User: The target is an SseB family protein from Absicoccus: MLRAVWLFFTRRVMSLTNQIQSYMQEPTKTKLADTLILLCQNSLWMPMTILPKSGIKKVPDELIKGDRSYIPLFTDRKEIKDAYYNEFFWVRVSLPDLVDQYDAFVIDPFTTNFVIEKDLIEVIRQSRKEE

The starting minibinder is: MKKKRPLSEVELQWRTLMGAANNPDREEEFEEKARQNPELARQKRKTGDAEEAVIGYFKELFRRNPQAARELFDGDEAEIEEFLR

This is the structural model for those sequences.
Amino acid sequence: MLRAVWLFFTRRVMSLTNQIQSYMQEPTKTKLADTLILLCQNSLWMPMTILPKSGIKKVPDELIKGDRSYIPLFTDRKEIKDAYYNEFFWVRVSLPDLVDQYDAFVIDPFTTNFVIEKDLIEVIRQSRKEE
Amino acid sequence: MKKKRPLSEVELQWRTLMGAANNPDREEEFEEKARQNPELARQKRKTGDAEEAVIGYFKELFRRNPQAARELFDGDEAEIEEFLR
């Protein structure tokens, strides 16, 4: 006998990418909270390059919108254009580990383009302390 | 979202080679690039390390083409001198 709760729960579980898309299409406080929880529980792809300056330094890429720069993070290889993928080497990262060093991110910038800065960064910092 | 600025051909070449050198999933790509590029292959044999081979390759490129170095370093002559040291 199948348990209805398990079938319902399994059917309703969305991938991280789909959760972000759902939030961006119809923003609510509940979806935002669920999206941040899921983002912090999953590893993300971060593009890295090597600067020849200052002793061959490994740094993340940065993307620009207006006068602001953001570290791009990707939920899935499918979200990364092939030309962009080949430009960098890649590391798996956890967003909670990054929020002390960086204060502006963009998730899946070529598709959903979900920006995380200021208040959302602080929410992530505070949730980390309670664990 | 956009790149900070358009990449020069030298910057793209640097990033692409460093990407292949530092990504375990692209080791075969790096070896193919070295097979097709005698100076890169020479540097790989000399150093035994893909990242060091890319560094050595660009040192030779910049010795023969100083303008390429200025493009990669945005004209920062002190950083160019340090890189070539």
């Amino acid at each position: 006998m199948l348990r209805a709760v398990w079938l319902f729960f399994t059917r309703r579980v969305m991938s991280l990418t789909n959760q972000i898309q759902s939030y961006m299409q119809e923003p609510t406080k509940t979806k935002l909270a669920d999206t941040l929880i899921l983002l912090c529980q999953n590893s993300l792809w971060m593009p890295m390059t090597i600067l020849p300056k200052s002793g061959i330094k490994k740094v993340p890429d940065e993307l620009i919108k207006g006068d602001r720069s953001y570290i791009p993070l990707f939920t899935d290889r499918k979200e990364i254009k092939d030309a962009y993928y080949n430009e960098f080497f890649w590391v798996r990262v956890s967003l909670p580990d990054l929020v002390d060093q960086y204060d502006a991110f963009v998730i899946d910038p070529f598709t959903t383009n979900f920006v995380i800065e200021k208040d959302l960064i602080e929410v992530i910092r505070q949730s980390r302390k309670e664990e | 979202m956009k790149k900070k600025r358009p990449l020069s051909e030298v910057e793209l070449q640097w990033r692409t080679l460093m990407g292949a050198a530092n990504n375990p999933d692209r080791e075969e790509e790096f070896e193919e690039k070295a097979r097709q590029n005698p100076e890169l292959a020479r540097q790989k044999r000399k150093t035994g390390d893909a990242e060091e081979a890319v560094i050595g390759y660009f040192k030779e490129l910049f010795r023969r083409n100083p303008q390429a170095a200025r493009e990669l370093f945005d004209g920062d002559e002190a950083e160019i001198e340090e890189f070539l040291r």

All structures and binding outcomes here are predictions from modeled complexes, not measurements.

In the first trial, is the binder with G19→I and N22→V an improvement over the start?

Expert: No, it's predicted to be on par, so neither swap is kept. In the binder's first helix, I19 rests against target F88, which glycine only grazes. V22 keeps asparagine's contact with target F89 and adds I50, but the extra hydrophobic contact brings no clear gain.

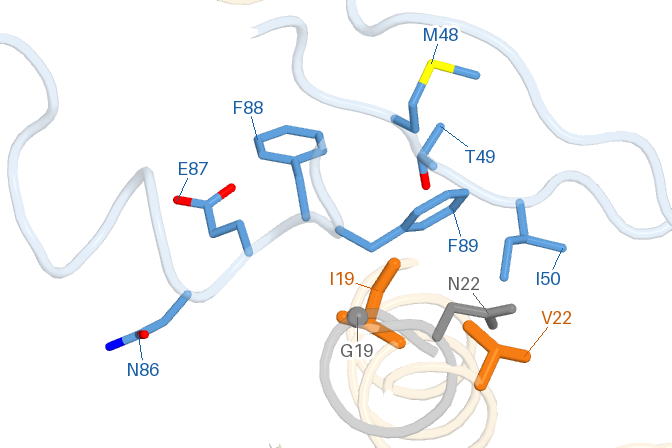
G19→I and N22→V near target I50, F88 and F89, with old side chains gray, new ones orange and target residues blue. These views use one predicted model apiece and draw its polar contacts as dashes; the text goes by what most predictions agree on, which may be fewer bonds.

User: Would K3→R with D74→L make predicted binding weaker or stronger?

Expert: It's expected to be stronger, and this becomes the best design so far. Both are binder loop positions. R3 keeps lysine's salt bridge to target E87, while L74 loses aspartate's faint contact with target K53. Binder L12 also gains contact with target E87, but neither swap can be credited alone.

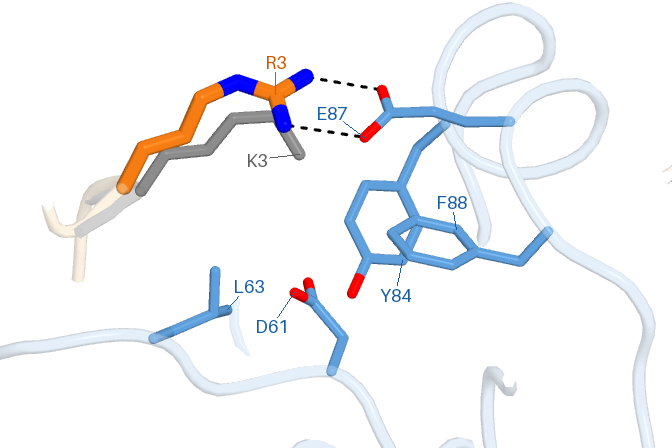
K3→R near target D61, Y84 and E87.

User: Does E51→D enhance binding?

Expert: No, predicted binding is essentially unaltered, and E51 stays. In helix 4, the glutamate lies against target I50 and forms a salt bridge with K58. The shorter aspartate loses both contacts, suggesting that they contribute little.

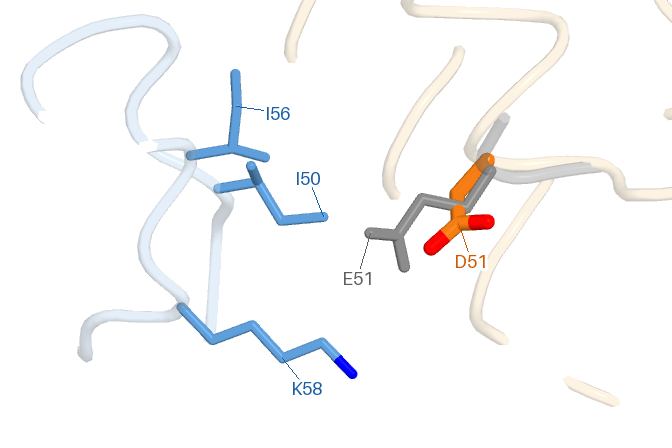
E51→D near target I50, I56 and K58.

User: Does M1→Q with E79→D improve binding, or is it a liability?

Expert: It's a large predicted liability. At the binder's N-terminus, M1 nestles among target L63, K65, Y70, V106 and P109. Glutamine adds contact with target I64 and a hydrogen bond to N113, but loses Y70 and P109. In helix 6, D79 loses glutamate's hydrogen bonds to target S54 and only brushes K53. Either poorer hydrophobic packing or shorter reach could be responsible.

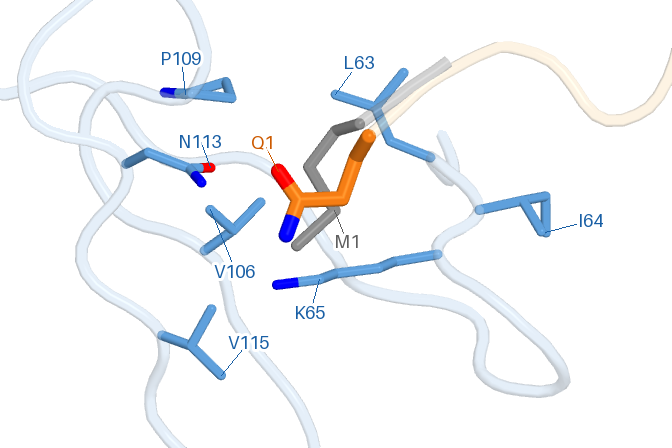
M1→Q near target L63, V106, P109 and N113.

User: Are T16→I, L72→M and E82→K an improvement over the best design so far?

Expert: Yes, a predicted improvement, and all three carry forward. Binder position 16 still just grazes target N86 and E87, M72 in helix 5 meets target P52 as leucine does, and position 82 has no lasting contact either way. Binder F83 regains contact with target P52, but the contacts don't clearly explain the gain.

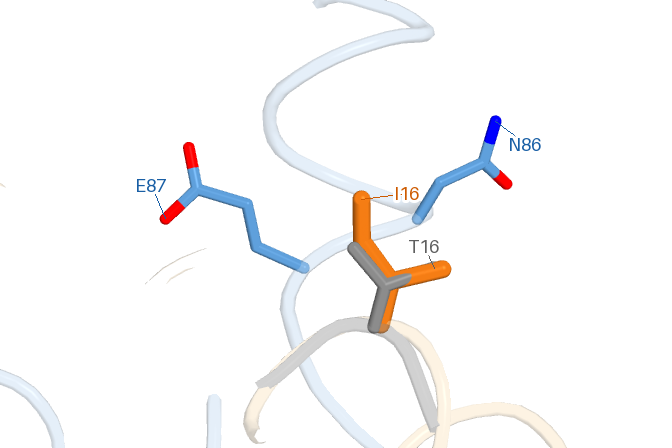
T16→I near target N86 and E87.

User: Would K4→Y with W14→H make predicted binding weaker or stronger?

Expert: It's expected to be far weaker. Beforehand, binder K4 touches target I64 and pairs with E62, while W14 in helix 1 covers target I50 and P52 and hydrogen-bonds to the I50 backbone. The variant cannot be placed reliably, so its contacts are unknown. Losing the broad tryptophan ring is one plausible cause.

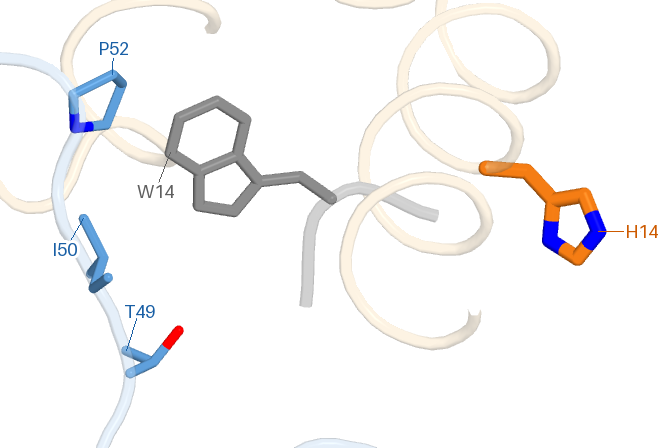
W14→H, overlaid on the earlier design's pose, near target T49, I50 and P52.

User: Does R15→N with E79→A enhance binding?

Expert: No, it sharply reduces predicted binding. R15 in helix 1 forms a salt bridge with target E87 and leans on F88. Asparagine loses both, though it still touches E87 and hydrogen-bonds to target T49. Binder A79 retains contact with target K53, so the missing arginine seems the likelier cause.

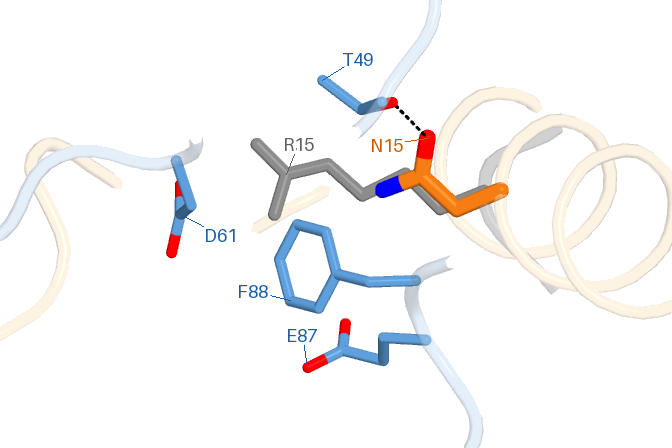
R15→N near target T49, E87 and F88.

User: Do K46→E, F62→S and M72→L improve binding, or are they a liability?

Expert: Neither; they're predicted to be neutral and aren't kept. Binder positions 46 and 62, in helices 3 and 4, have no stable target contact before or after. Leucine at 72 meets target P52 just as methionine does.

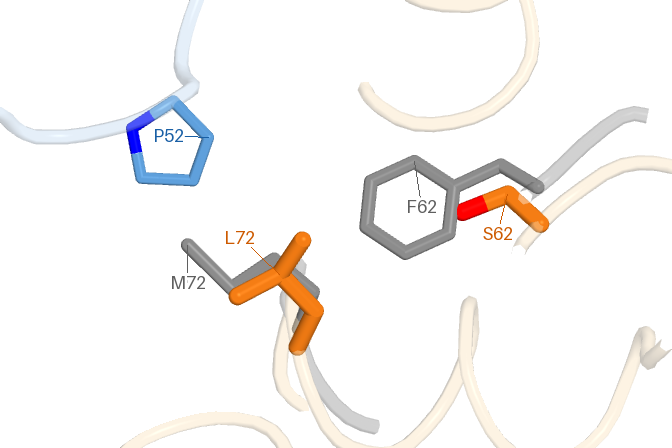
M72→L and F62→S, shown with target P52.

User: Is R15→F with E51→V an improvement?

Expert: No, it's predicted to be a large step backward. Neither hydrophobic replacement can form the old salt bridges, from binder R15 to target E87 and binder E51 to target K58, and no reliable bound arrangement emerges. Since E51→D gives up its contacts harmlessly, suspicion falls more on position 15.

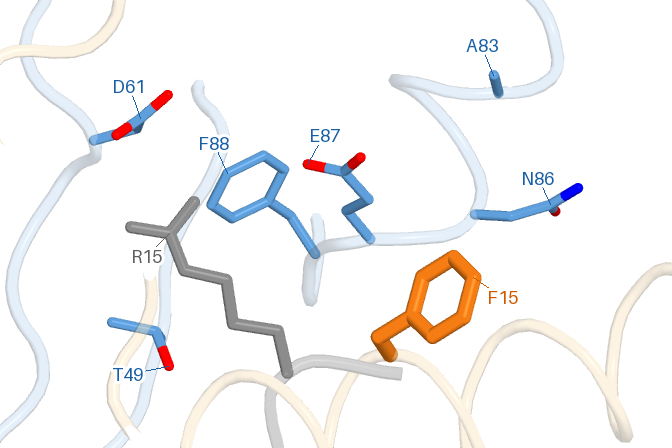
R15→F near target D61, E87 and F88.

User: Would K4→E with L12→K make predicted binding weaker or stronger?

Expert: Much weaker, according to the prediction. Binder E4 loses lysine's salt bridge to target E62 and scarcely reaches I64. In helix 1, K12 loses leucine's contact with target E87. Repulsion from E62 and lost packing may both contribute.

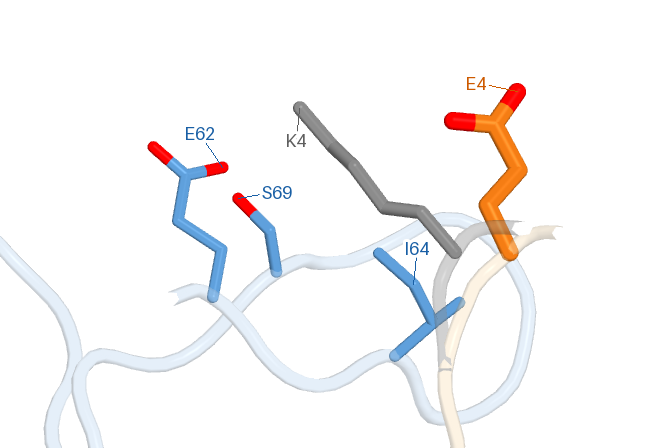
K4→E near target E62 and I64.

User: Does N23→S enhance binding?

Expert: Yes, it enhances predicted binding and joins the best design so far. In the loop after helix 1, asparagine presses against target F89, whereas serine only skims F88 and F89. A smaller residue may fit more easily beside these rings, though the contacts alone don't explain the gain.

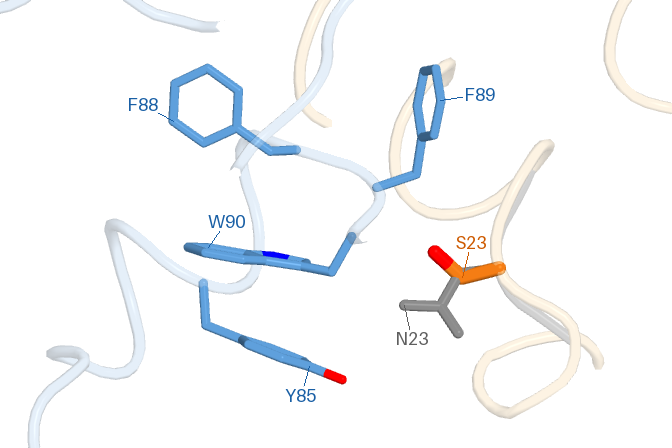
N23→S near target Y85, F88 and F89.

User: Do R15→M, E29→D and F83→M improve binding, or are they a liability?

Expert: They're a large predicted liability. Binder M15 still lies against target E87 and F88, but lacks arginine's salt bridges to D61 and E87. In helix 6, M83 loses phenylalanine's contacts with target P52 and I56, while binder position 29 remains off the interface. Lost charge, lost aromatic packing or both could matter.

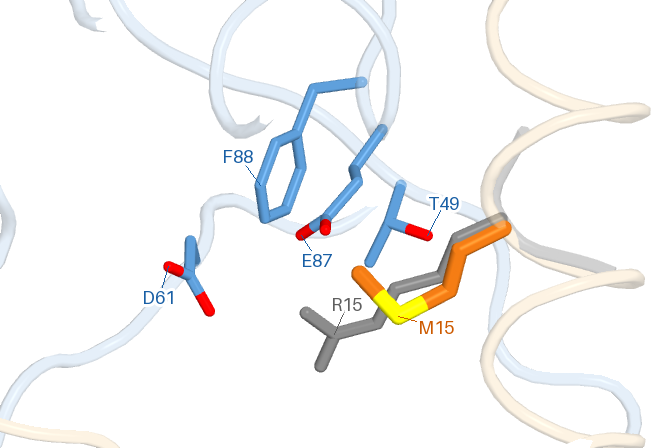
R15→M near target D61, E87 and F88.

User: Is L12→N with E79→Q an improvement?

Expert: No, it's a predicted step backward. Binder N12 hardly reaches target E87, where leucine rests. Binder Q79 keeps contact with target K53 but loses the hydrogen bond to the S54 backbone. Either loss could account for the decline.

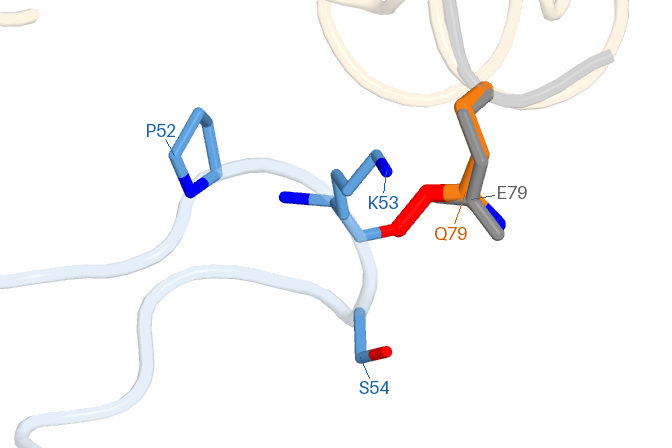
E79→Q near target K53 and S54.

User: Would R15→S, G19→I and S23→G make predicted binding weaker or stronger?

Expert: It's expected to be far weaker. Binder S15 loses the salt bridges to target D61 and E87, and G23 gives up serine's faint contacts. Binder I19 adds packing against target E87, F88 and F89, which apparently cannot compensate.

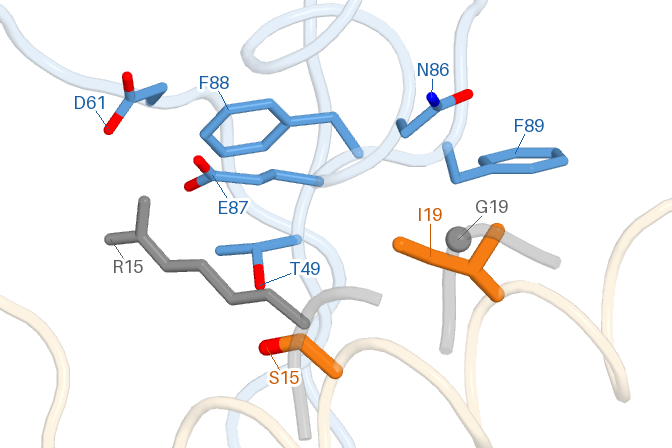
R15→S and G19→I near target D61, E87, F88 and F89.

User: Do K4→R, S23→G and E51→G enhance binding?

Expert: No, they reduce predicted binding. Binder R4 stays on target I64 and adds a salt bridge to E62, but G51 loses contact with target I50 and K58, and G23 only grazes target F89. Binder D25 and R26 also lose hydrogen bonds to target Y85 and N86, respectively. The glycines may loosen the loop and helix 4.

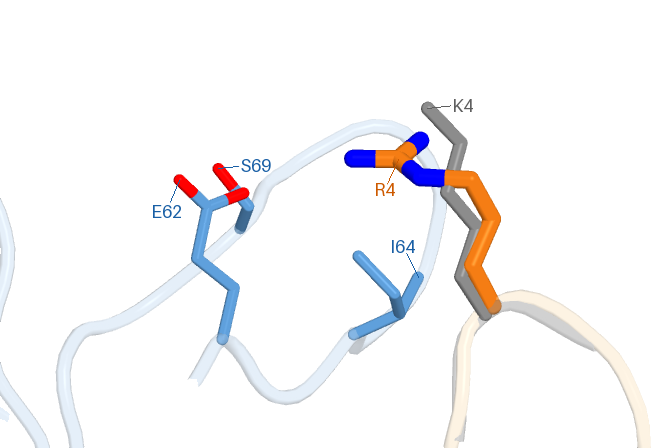
K4→R near target E62, I64 and S69.

User: Do L12→K, R15→W and N22→S improve binding, or are they a liability?

Expert: They're a severe predicted liability. They replace three helix 1 contacts: L12 with target E87, R15 with target D61, E87 and F88, and N22 with target F89. The modeled complex is too uncertain to show new contacts, but tryptophan cannot supply arginine's charge.

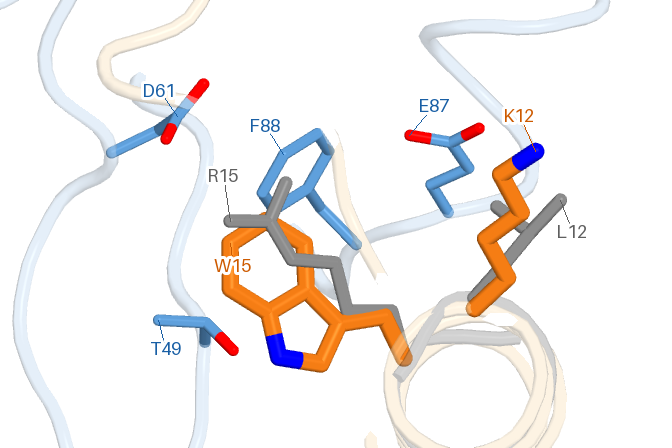
R15→W and L12→K near target D61, E87 and F88.

User: Is K4→R with R26→Q an improvement?

Expert: No, it's predicted to be a step backward. Binder R4 again pairs with target E62. In the loop, Q26 loses arginine's hydrogen bonds to the backbone of target N86 and F88, and binder D25 loses its bond to target Y85. Weaker loop anchoring is plausible, though K4→R is never tested alone.

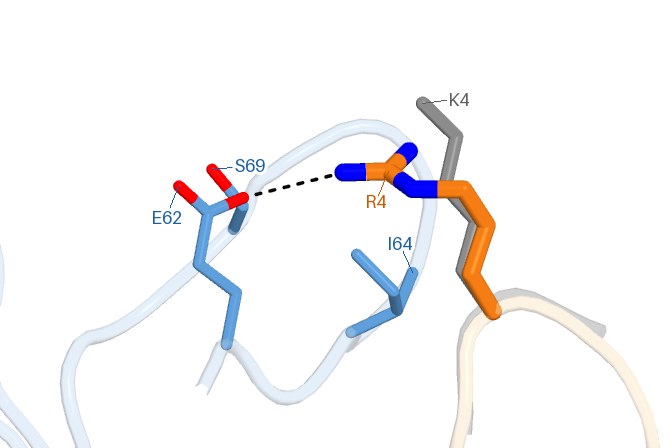
K4→R beside target E62 and I64.

User: Which design is best overall, and what does this target want?

Expert: The best, predicted to bind far better than the start, carries K3→R, T16→I, N23→S, L72→M, D74→L and E82→K: MKRKRPLSEVELQWRILMGAANSPDREEEFEEKARQNPELARQKRKTGDAEEAVIGYFKELFRRNPQAAREMFLGDEAEIEKFLR

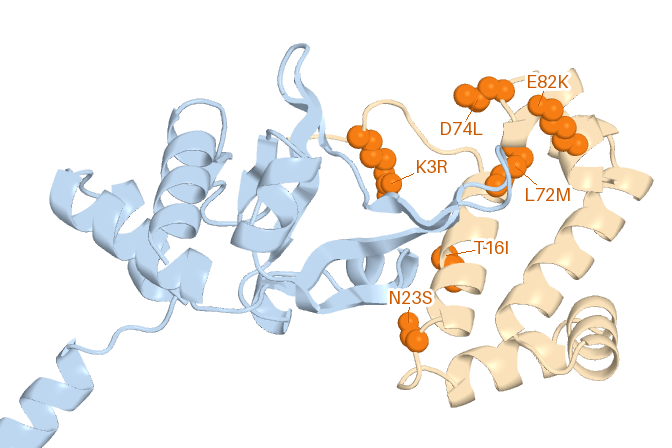
The final complex, with the target pale blue, the binder pale orange and side chains that differ from the start as orange spheres.

The predictions favor positive charge facing the target's acidic residues: binder R3 at E87, and especially R15 at D61 and E87. Every variant replacing R15 fares far worse, although each includes other swaps.

They also favor hydrophobic packing, with binder M1 in the target patch around L63, Y70 and V106, and binder W14, M18, I55, M72, F73 and F83 across target I50, P52 and I56. Binder L12 rests on target E87. Hydrogen bonds to the target's backbone complete the interface, from binder K2 to I64, R26 to N86 and F88, and E79 to S54. Serine at binder position 23 is the only gain traced to a single swap.

On the evidence of combined swaps, the predictions argue against polar replacements at binder positions 1 and 12, an acid at 4, smaller side chains at 14, 26 and 83, glycine at 23 or 51, and replacing E79. Extra hydrophobic contact at 19 and 22 brings no predicted benefit.